Side chain substitutions in a minibinder for a sigma-70 region 4 protein

The target is an RNA polymerase sigma-70 region 4 domain-containing protein from Bacteroidota.

Target sequence: MSLPGEQIVAAYREGLSVGEIASAFGVTPGRVHRILEQAGLRSRDEEKQAKEEERRKTRQRIMSMARKGFRTITISRMIGMAHADVRRTVSAAYIVSRDHTGAEVLIPRHEKNRIERPRKENFRSS

Starting binder sequence: FRAFRRNAGGGMSRADLRELAEMFREDGQNPNLLFALLREEFSEEEYRRMAPILRRIFRELAQ

Predicted complex (target, then binder):
């Protein structure tokens, strides 16, 4: 008879995801993660996939905040990411500029086709 | 298009505030940080309008 932790490790080795294991064994995903860590079963591929997913989620959050009009320094503080990295991320889709008061504004790079109609603001993109 | 401006509209919509609140709860972050950042980002008038809405959103999410 195997201990519950050994059954969880065996299920992971059979290819079940952490979510599937948590559901099947009636435990939290966090407990499953802890058991797998104690058994040393986090592979380099899984770490790479987890990092890629985290990067994707972070980029999506940055872009959502940029669409809401936050300054890049504020986004940096909300996410806990270096300001330069936030600016780099938003620059893929926005021009980082300043209005007549010196306040940072984010102007969508690809809106010229959508916003040929006049705007309320007449300042130039930087 | 959403090049935001502290002009006639003043602040963020309730839907946008909810999205931020959900993010903070998912990440386990202190809601007081979000209030502080919004106060810095928006005018005092805009913040006074948004803060009660944001407090209600956090209360609803805690249910």
């Amino acid at each position: 008879m195997s201990l519950p932790g050994e059954q969880i490790v065996a299920a992971y080795r059979e290819g079940l995801s952490v979510g599937e294991i948590a559901s099947a064994f009636g435990v939290t995903p966090g407990r499953v993660h802890r058991i797998l860590e104690q058994a040393g079963l986090r592979s380099r591929d899984e770490e790479k996939q987890a990092k890629e997913e985290e990067r994707r989620k972070t980029r999506q959050r940055i872009m959502s905040m940029a669409r809401k009009g936050f300054r890049t320094i504020t986004i940096s503080r909300m996410i806990g990411m270096a300001h330069a990295d936030v600016r780099r991320t938003v620059s893929a889709a926005y021009i980082v500029s300043r209005d007549h008061t010196g306040a940072e504004v984010l102007i969508p790079r690809h809106e010229k086709n959508r916003i040929e109609r006049p705007r309320k603001e007449n300042f130039r993109s930087s | 298009f959403r090049a935001f401006r502290r002009n006639a509209g003043g602040g963020m919509s309730r839907a946008d505030l909810r999205e931020l609140a959900e993010m903070f709860r998912e990440d386990g972050q202190n809601p007081n940080l979000l209030f502080a950042l919004l106060r810095e980002e928006f005018s005092e008038e805009e913040y006074r309008r948004m803060a009660p809405i944001l407090r209600r959103i956090f209360r609803e999410l805690a249910q």

Every structure and effect described here comes from computer prediction rather than measurement.

1. True or false: changing the binder's R to M at position 2, E to I at position 26 and E to S at position 40 outperforms the starting design? False, it is predicted to underperform. R2 has no steady contact, but E26 and E40 form salt bridges with the target's R61 and R77. The variant cannot be placed with confidence, perhaps because both acids are gone. The starting design remains the current lead.

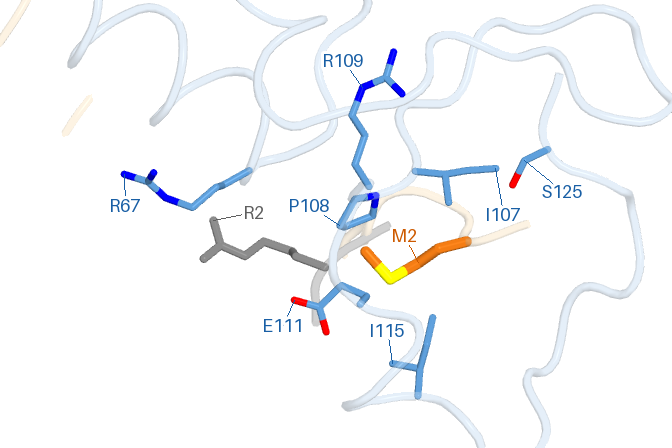
R to M at position 2, overlaid on the earlier pose near target R67, I107 and P108, with the old side chain gray, the new one orange and target residues blue. Throughout, dashed lines are the polar contacts of just the one model drawn; the text counts only contacts that most of the models share.

2. Does M to E at position 23 help or harm? It harms predicted binding greatly. M23 rests against the target's R61 and M65, and with glutamate no reliable pose emerges. An acid might seem a good partner for R61, but in this setting the methionine's nonpolar contact appears to be worth more.

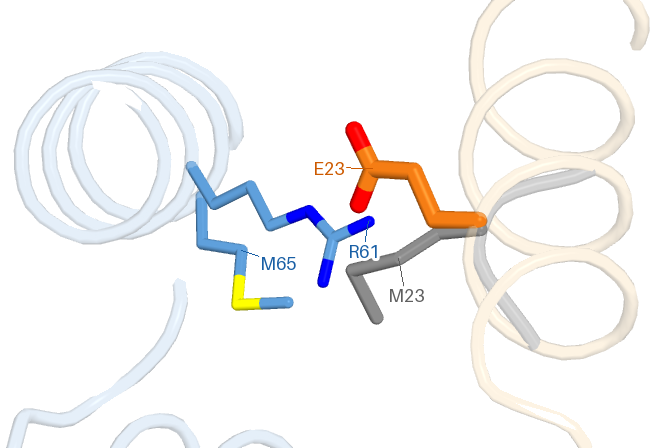
M to E at position 23, overlaid on the earlier pose beside target R61 and M65.

3. After Q to R at position 29, does the binder attach better? Yes, far better in the model. In its loop, Q29 only grazes the target's M78, whereas the longer arginine hydrogen bonds to the backbone of target R77 and M78. These lie at the end of a helix, where free carbonyls plausibly welcome a positive donor. The binder's L20 also gains contact with M78. This variant becomes the current lead.

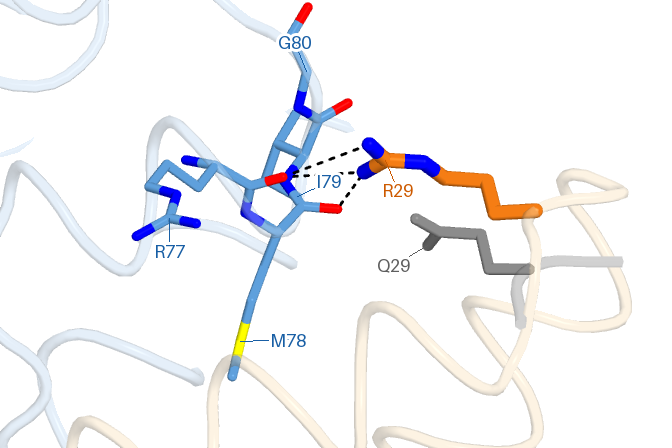
Q to R at position 29, with target R77, M78, I79 and G80.

4. What happens with F to N at position 4, M to L at position 12, R to V at position 25 and E to A at position 45? Predicted binding increases. The pose shifts, position 4 loses its faint touch on target R67 and K68, and position 12 keeps target F70 but leaves K68. Positions 25 and 45 make no steady contact before or after. These contacts do not explain the gain, and all four substitutions carry forward together.

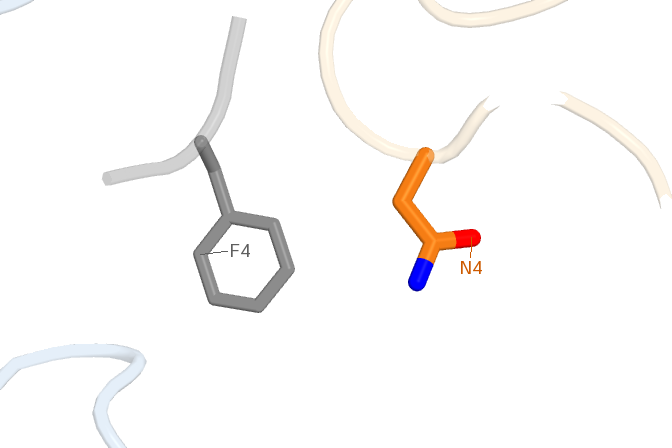
F to N at position 4, with the old binder overlaid on the new pose and no target residue near enough to draw.

5. Does R to F at position 5 push affinity up or down? Neither direction, by the prediction. R5 has no steady partner, and in a shifted pose the phenylalanine merely brushes the target's R67 and K68, probably too lightly to matter. The current lead keeps R5.

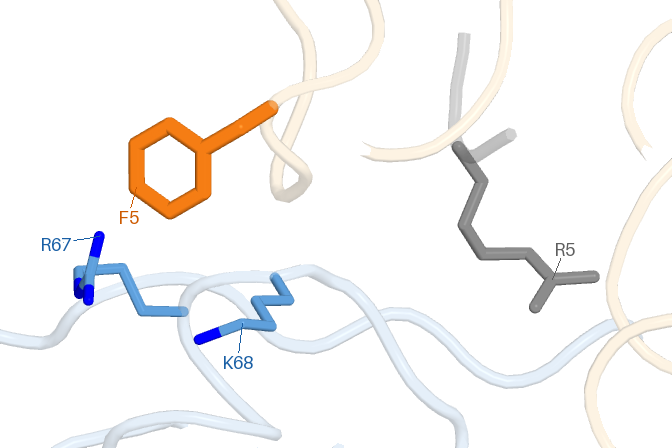
R to F at position 5 near target R67 and K68, with the old binder overlaid on the new pose.

6. True or false: F to H at position 24, R to K at position 29, L to V at position 34 and L to F at position 38 make a weaker binder? True, it is predicted to be weaker. H24 still touches target M78, K29 moves the backbone hydrogen bonds to target M78 and I79, and F38 adds M78 to its contact with target F70. But the shorter V34 no longer reaches M78, and as the pose shifts, the binder's L20 loses M78 and its M23 loses target M65. Looser nonpolar packing may be the cost, so the current lead stands.

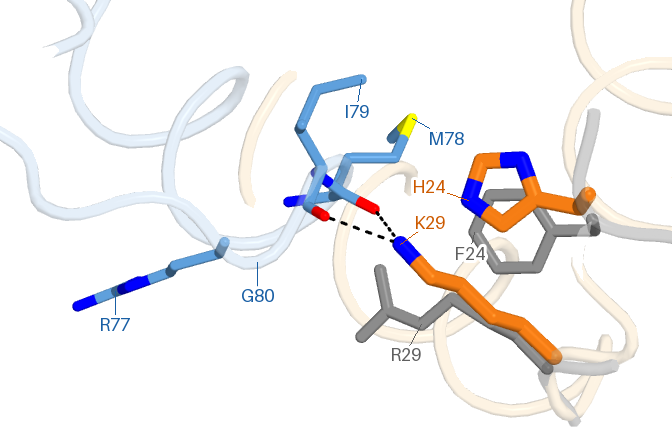
R to K at position 29 and F to H at position 24, with target R77, M78 and I79.

7. True or false: D to Q at position 27 outperforms the current lead? False, it is expected to underperform. D27 forms a salt bridge with the target's R61, while neutral glutamine hydrogen bonds to the backbone of target I79 instead. The binder shifts and its M23 gains I79, but its E19 loses target S64 and K68, and its L20 loses target F70. The charge pair seems to help position the whole first helix.

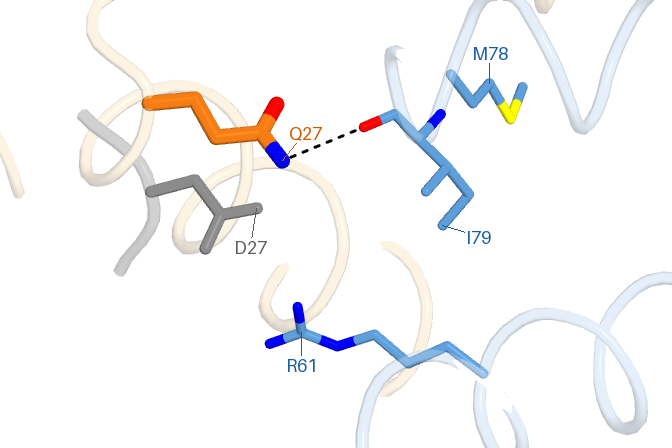
D to Q at position 27, with target R61, M78 and I79.

8. Is A to E at position 8 a help or a harm? Neither, really, as modelled. Although the pose shifts, neither side chain at this loop position holds a steady contact. Extra negative charge apparently does little without a partner, and A8 stays.

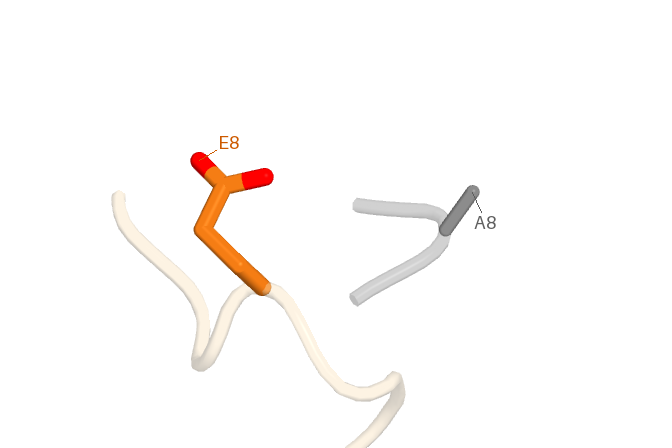
A to E at position 8, with the old binder overlaid on the new pose and no target residue in range.

9. Does the binder attach better with D to K at position 16, F to L at position 24, L to I at position 37 and F to G at position 42? No, it is predicted to attach far less well. L24 and I37 keep their predecessors' partners, but K16 gives up a salt bridge with target K68 and lies against target F70, which position 42 no longer touches. In the shifted pose, the binder's E19, L20 and E26 lose target S64, M65 and K57 respectively. Charge reversal near K68 is a plausible culprit, though it is not tested alone.

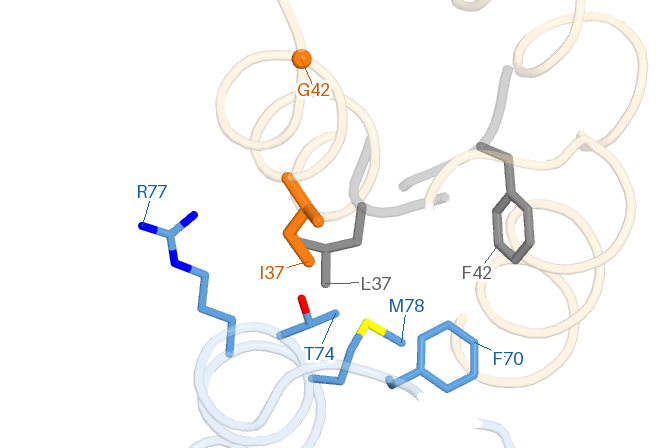
L to I at position 37 and F to G at position 42, with target F70, T74, R77 and M78.

10. Suppose we introduce R to Y at position 29; what happens? Predicted binding decreases sharply. The current lead's R29 bonds to the backbone of target R77 and M78, and the tyrosine variant finds no dependable pose. A stiff, uncharged ring is probably a poor stand-in for a flexible chain with several hydrogen bond donors.

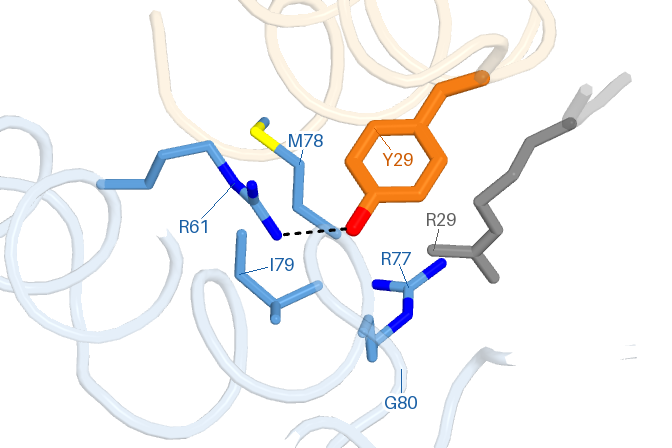
R to Y at position 29, with target R61, R77, M78 and I79.

11. Which way does E to W at position 26 move affinity? Down, according to the model. In the current lead, E26 forms salt bridges with both K57 and R61 of the target. Tryptophan makes no steady contact and the pose shifts, suggesting that this site rewards charge more than bulk.

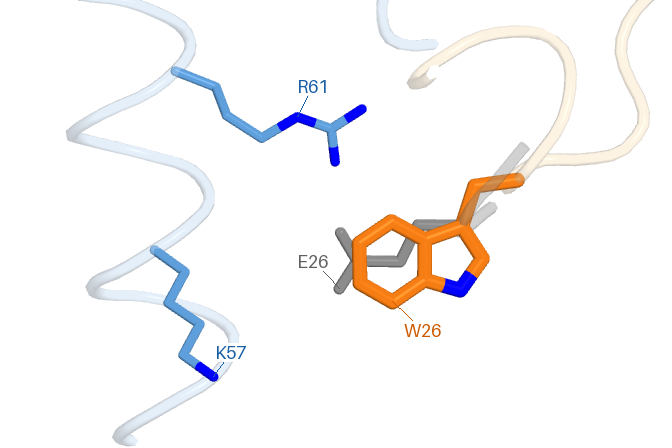
E to W at position 26, with target K57 and R61.

12. True or false: M to E at position 23, now made in the current lead, weakens the binder? True, and by a large predicted margin. Here M23 lies against target R61, M65 and M78, while glutamate only skims the first two. The binder shifts, losing its D16 and E26 salt bridges to target K68 and K57, along with L20's contact with M78. The acid seems to give up packing without finding a bond in return.

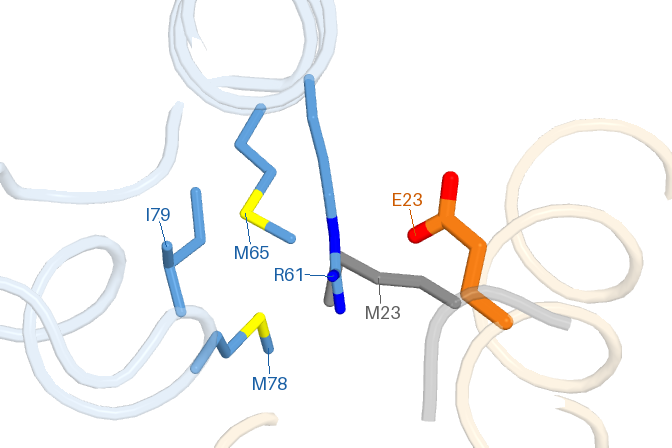
M to E at position 23, with target R61, M65, M78 and I79.

13. True or false: D to W at position 27 beats the current lead? False, it is predicted to fall short. Tryptophan does settle against target R61 and I79, but the salt bridge to R61 goes. As the pose shifts, the binder's E26 loses target K57 and its L20 loses target M78. As with glutamine, a new contact apparently cannot repay the missing charge.

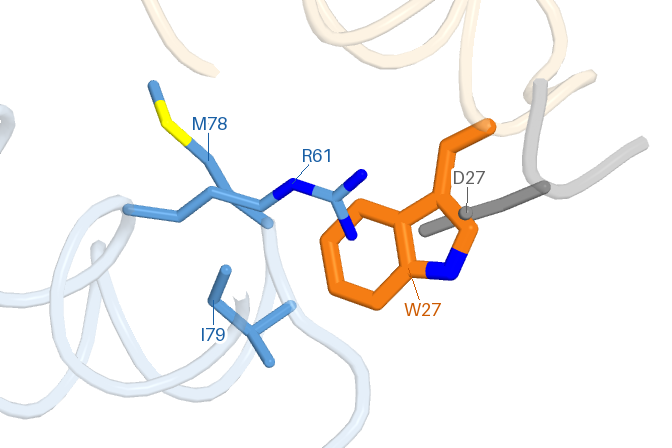
D to W at position 27, with target R61, M78 and I79.

14. Do F to H at position 1, L to F at position 12, D to H at position 27 and E to Y at position 41 help or harm? They do great harm to predicted binding. F1 has no steady contact, L12 touches target F70 and D27 pairs with target R61. E41 rests on F70, forms a salt bridge with target R71 and hydrogen bonds to target T74. No trustworthy pose remains; losing two well-connected acids is a likely reason, though the blame cannot be divided.

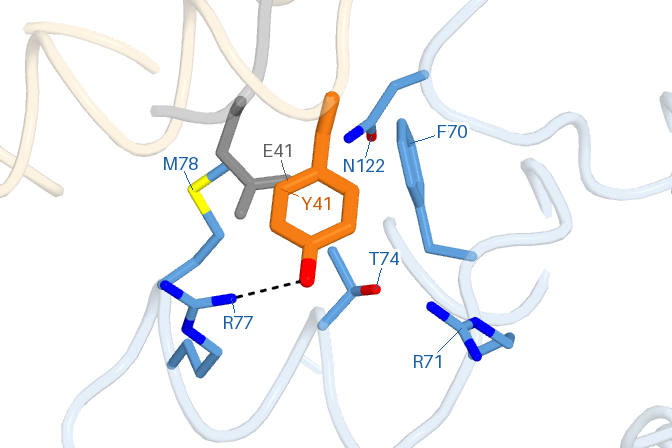
E to Y at position 41, with target F70, R71, T74 and R77.

15. After M to E at position 23, L to A at position 37 and F to D at position 42, does the binder attach better? Yes, it is predicted to. In a shifted pose, E23 rests on target R61 and hydrogen bonds to target S64, which the binder's E19 releases. A37 trades target R77 for F70 while keeping M78, and D42 leaves F70. The binder's F24 takes over target M65 from L20, which gains target K68, and D27 adds a salt bridge to target K57 as D16 loses its own to K68. Since E23 alone fares badly twice, its companions may permit a seating that suits it. All three enter the current lead.

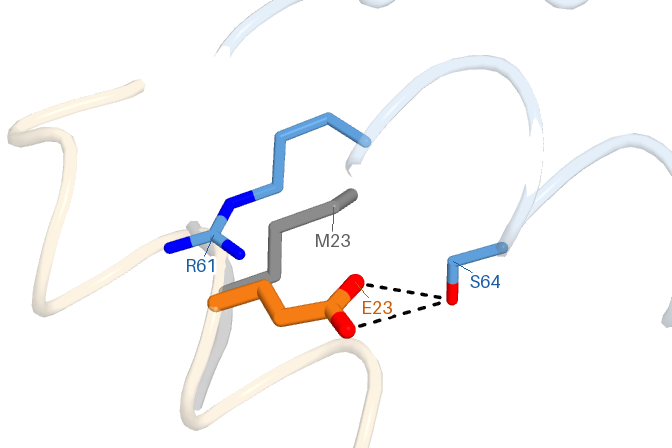
M to E at position 23 beside target R61 and S64, with the old binder overlaid on the new pose.

16. What follows from N to D at position 4, L to K at position 12 and E to R at position 23? Computed binding drops steeply. In the current lead, N4 lightly touches the target around A66 and V105, L12 meets target F70, and E23 engages target R61 and S64. The variant has no reliable pose. Arginine may be repelled by R61, and lysine may suit F70 less than leucine does.

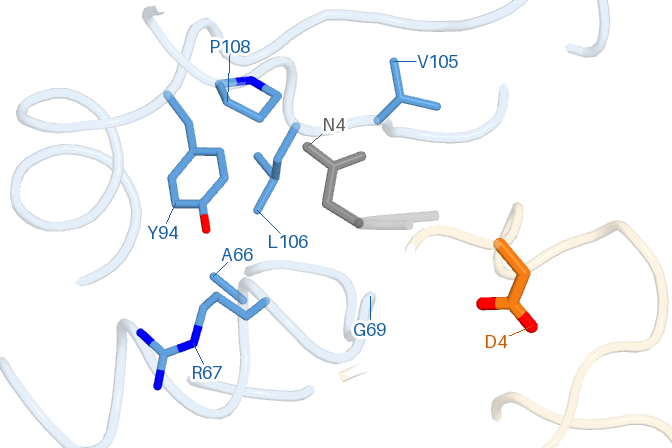
N to D at position 4, overlaid on the earlier pose near target A66, R67, Y94 and V105.

17. Does affinity go up or down with N to L at position 4, L to E at position 20 and A to I at position 37? Far down, in the prediction. N4's contacts are faint, but L20 lies against target K68 and F70, and A37 against target F70 and M78. The model cannot settle on a pose. Glutamate may put a charge against a nonpolar patch, and isoleucine may crowd the space that alanine now fits.

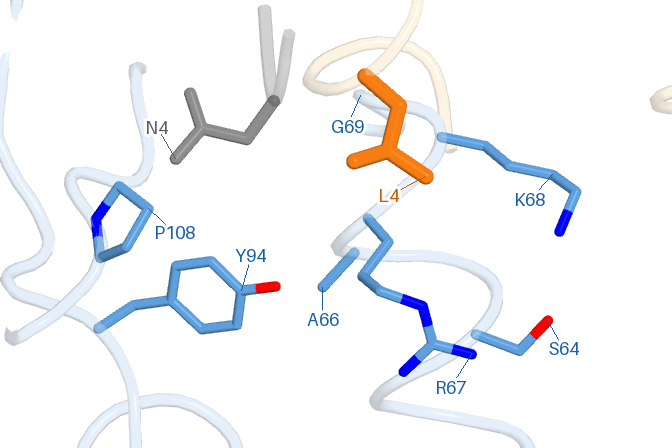
N to L at position 4, overlaid on the earlier pose near target A66, R67, K68 and Y94.

18. True or false: N to F at position 4, R to L at position 5 and E to N at position 41 weaken the binder? True, it is predicted to be much weaker. Beside the lightly engaged N4, R5 now forms a salt bridge with target D99 and touches target V105, while E41 holds target F70, R71 and T74. No convincing pose survives, plausibly because two salt bridges are removed. Position 4 also changes here and in the previous two variants, so its share is unknown.

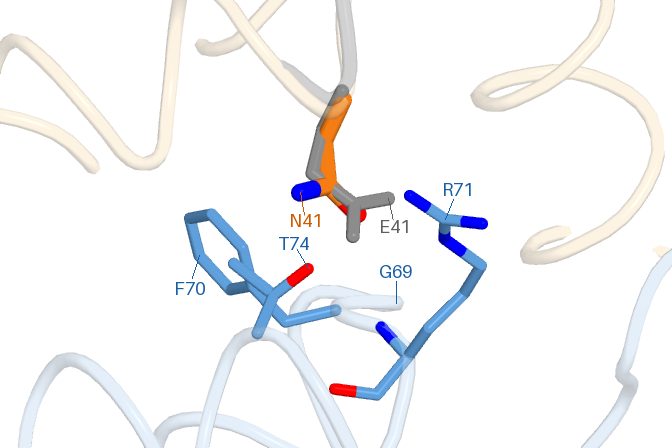
E to N at position 41, overlaid on the earlier pose with target G69, F70, R71 and T74.

The best design overall is variant 15, which also carries the substitutions of variants 3 and 4. It has a confidently modelled interface and is predicted to bind far better than the starting design.

Final binder sequence: FRANRRNAGGGLSRADLRELAEEFVEDGRNPNLLFAALREEDSEAEYRRMAPILRRIFRELAQ

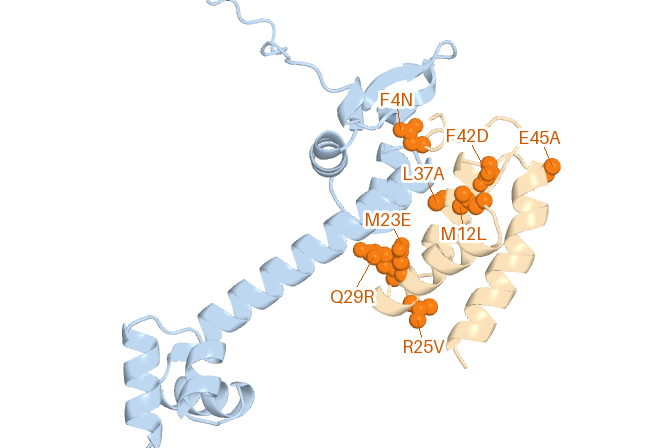
The whole final complex, with the target pale blue, the binder pale orange and side chains that differ from the start as orange spheres.

What does this target want from a binder? The predictions favor nonpolar side chains over its F70, M65 and M78, supplied by binder L12, L20, F24, A37 and L38, with acids around them. Binder E26 and D27 pair with target K57 and R61, E19 with K68, E40 with R71 and R77, and E41 with R71 and T74. The support is clearest at positions 26 and 27, where single substitutions that remove the charge lower predicted binding. The binder's opening loop adds contacts from F1, R5 and R6 to target I107, D99 and G69.

Two preferences depend on context. Arginine at binder position 29 gives the largest predicted gain, yet in the final pose its backbone hydrogen bonds are absent and it sits near the like charge of target R61. At position 23, the predictions favor methionine unless glutamate comes with A37 and D42. They argue against trading paired acids for neutral or aromatic residues and against tyrosine at position 29. More tentatively, because the evidence comes from combined substitutions, they disfavor positive charge at positions 16 and 23 and charged replacements for the leucines that cover target F70.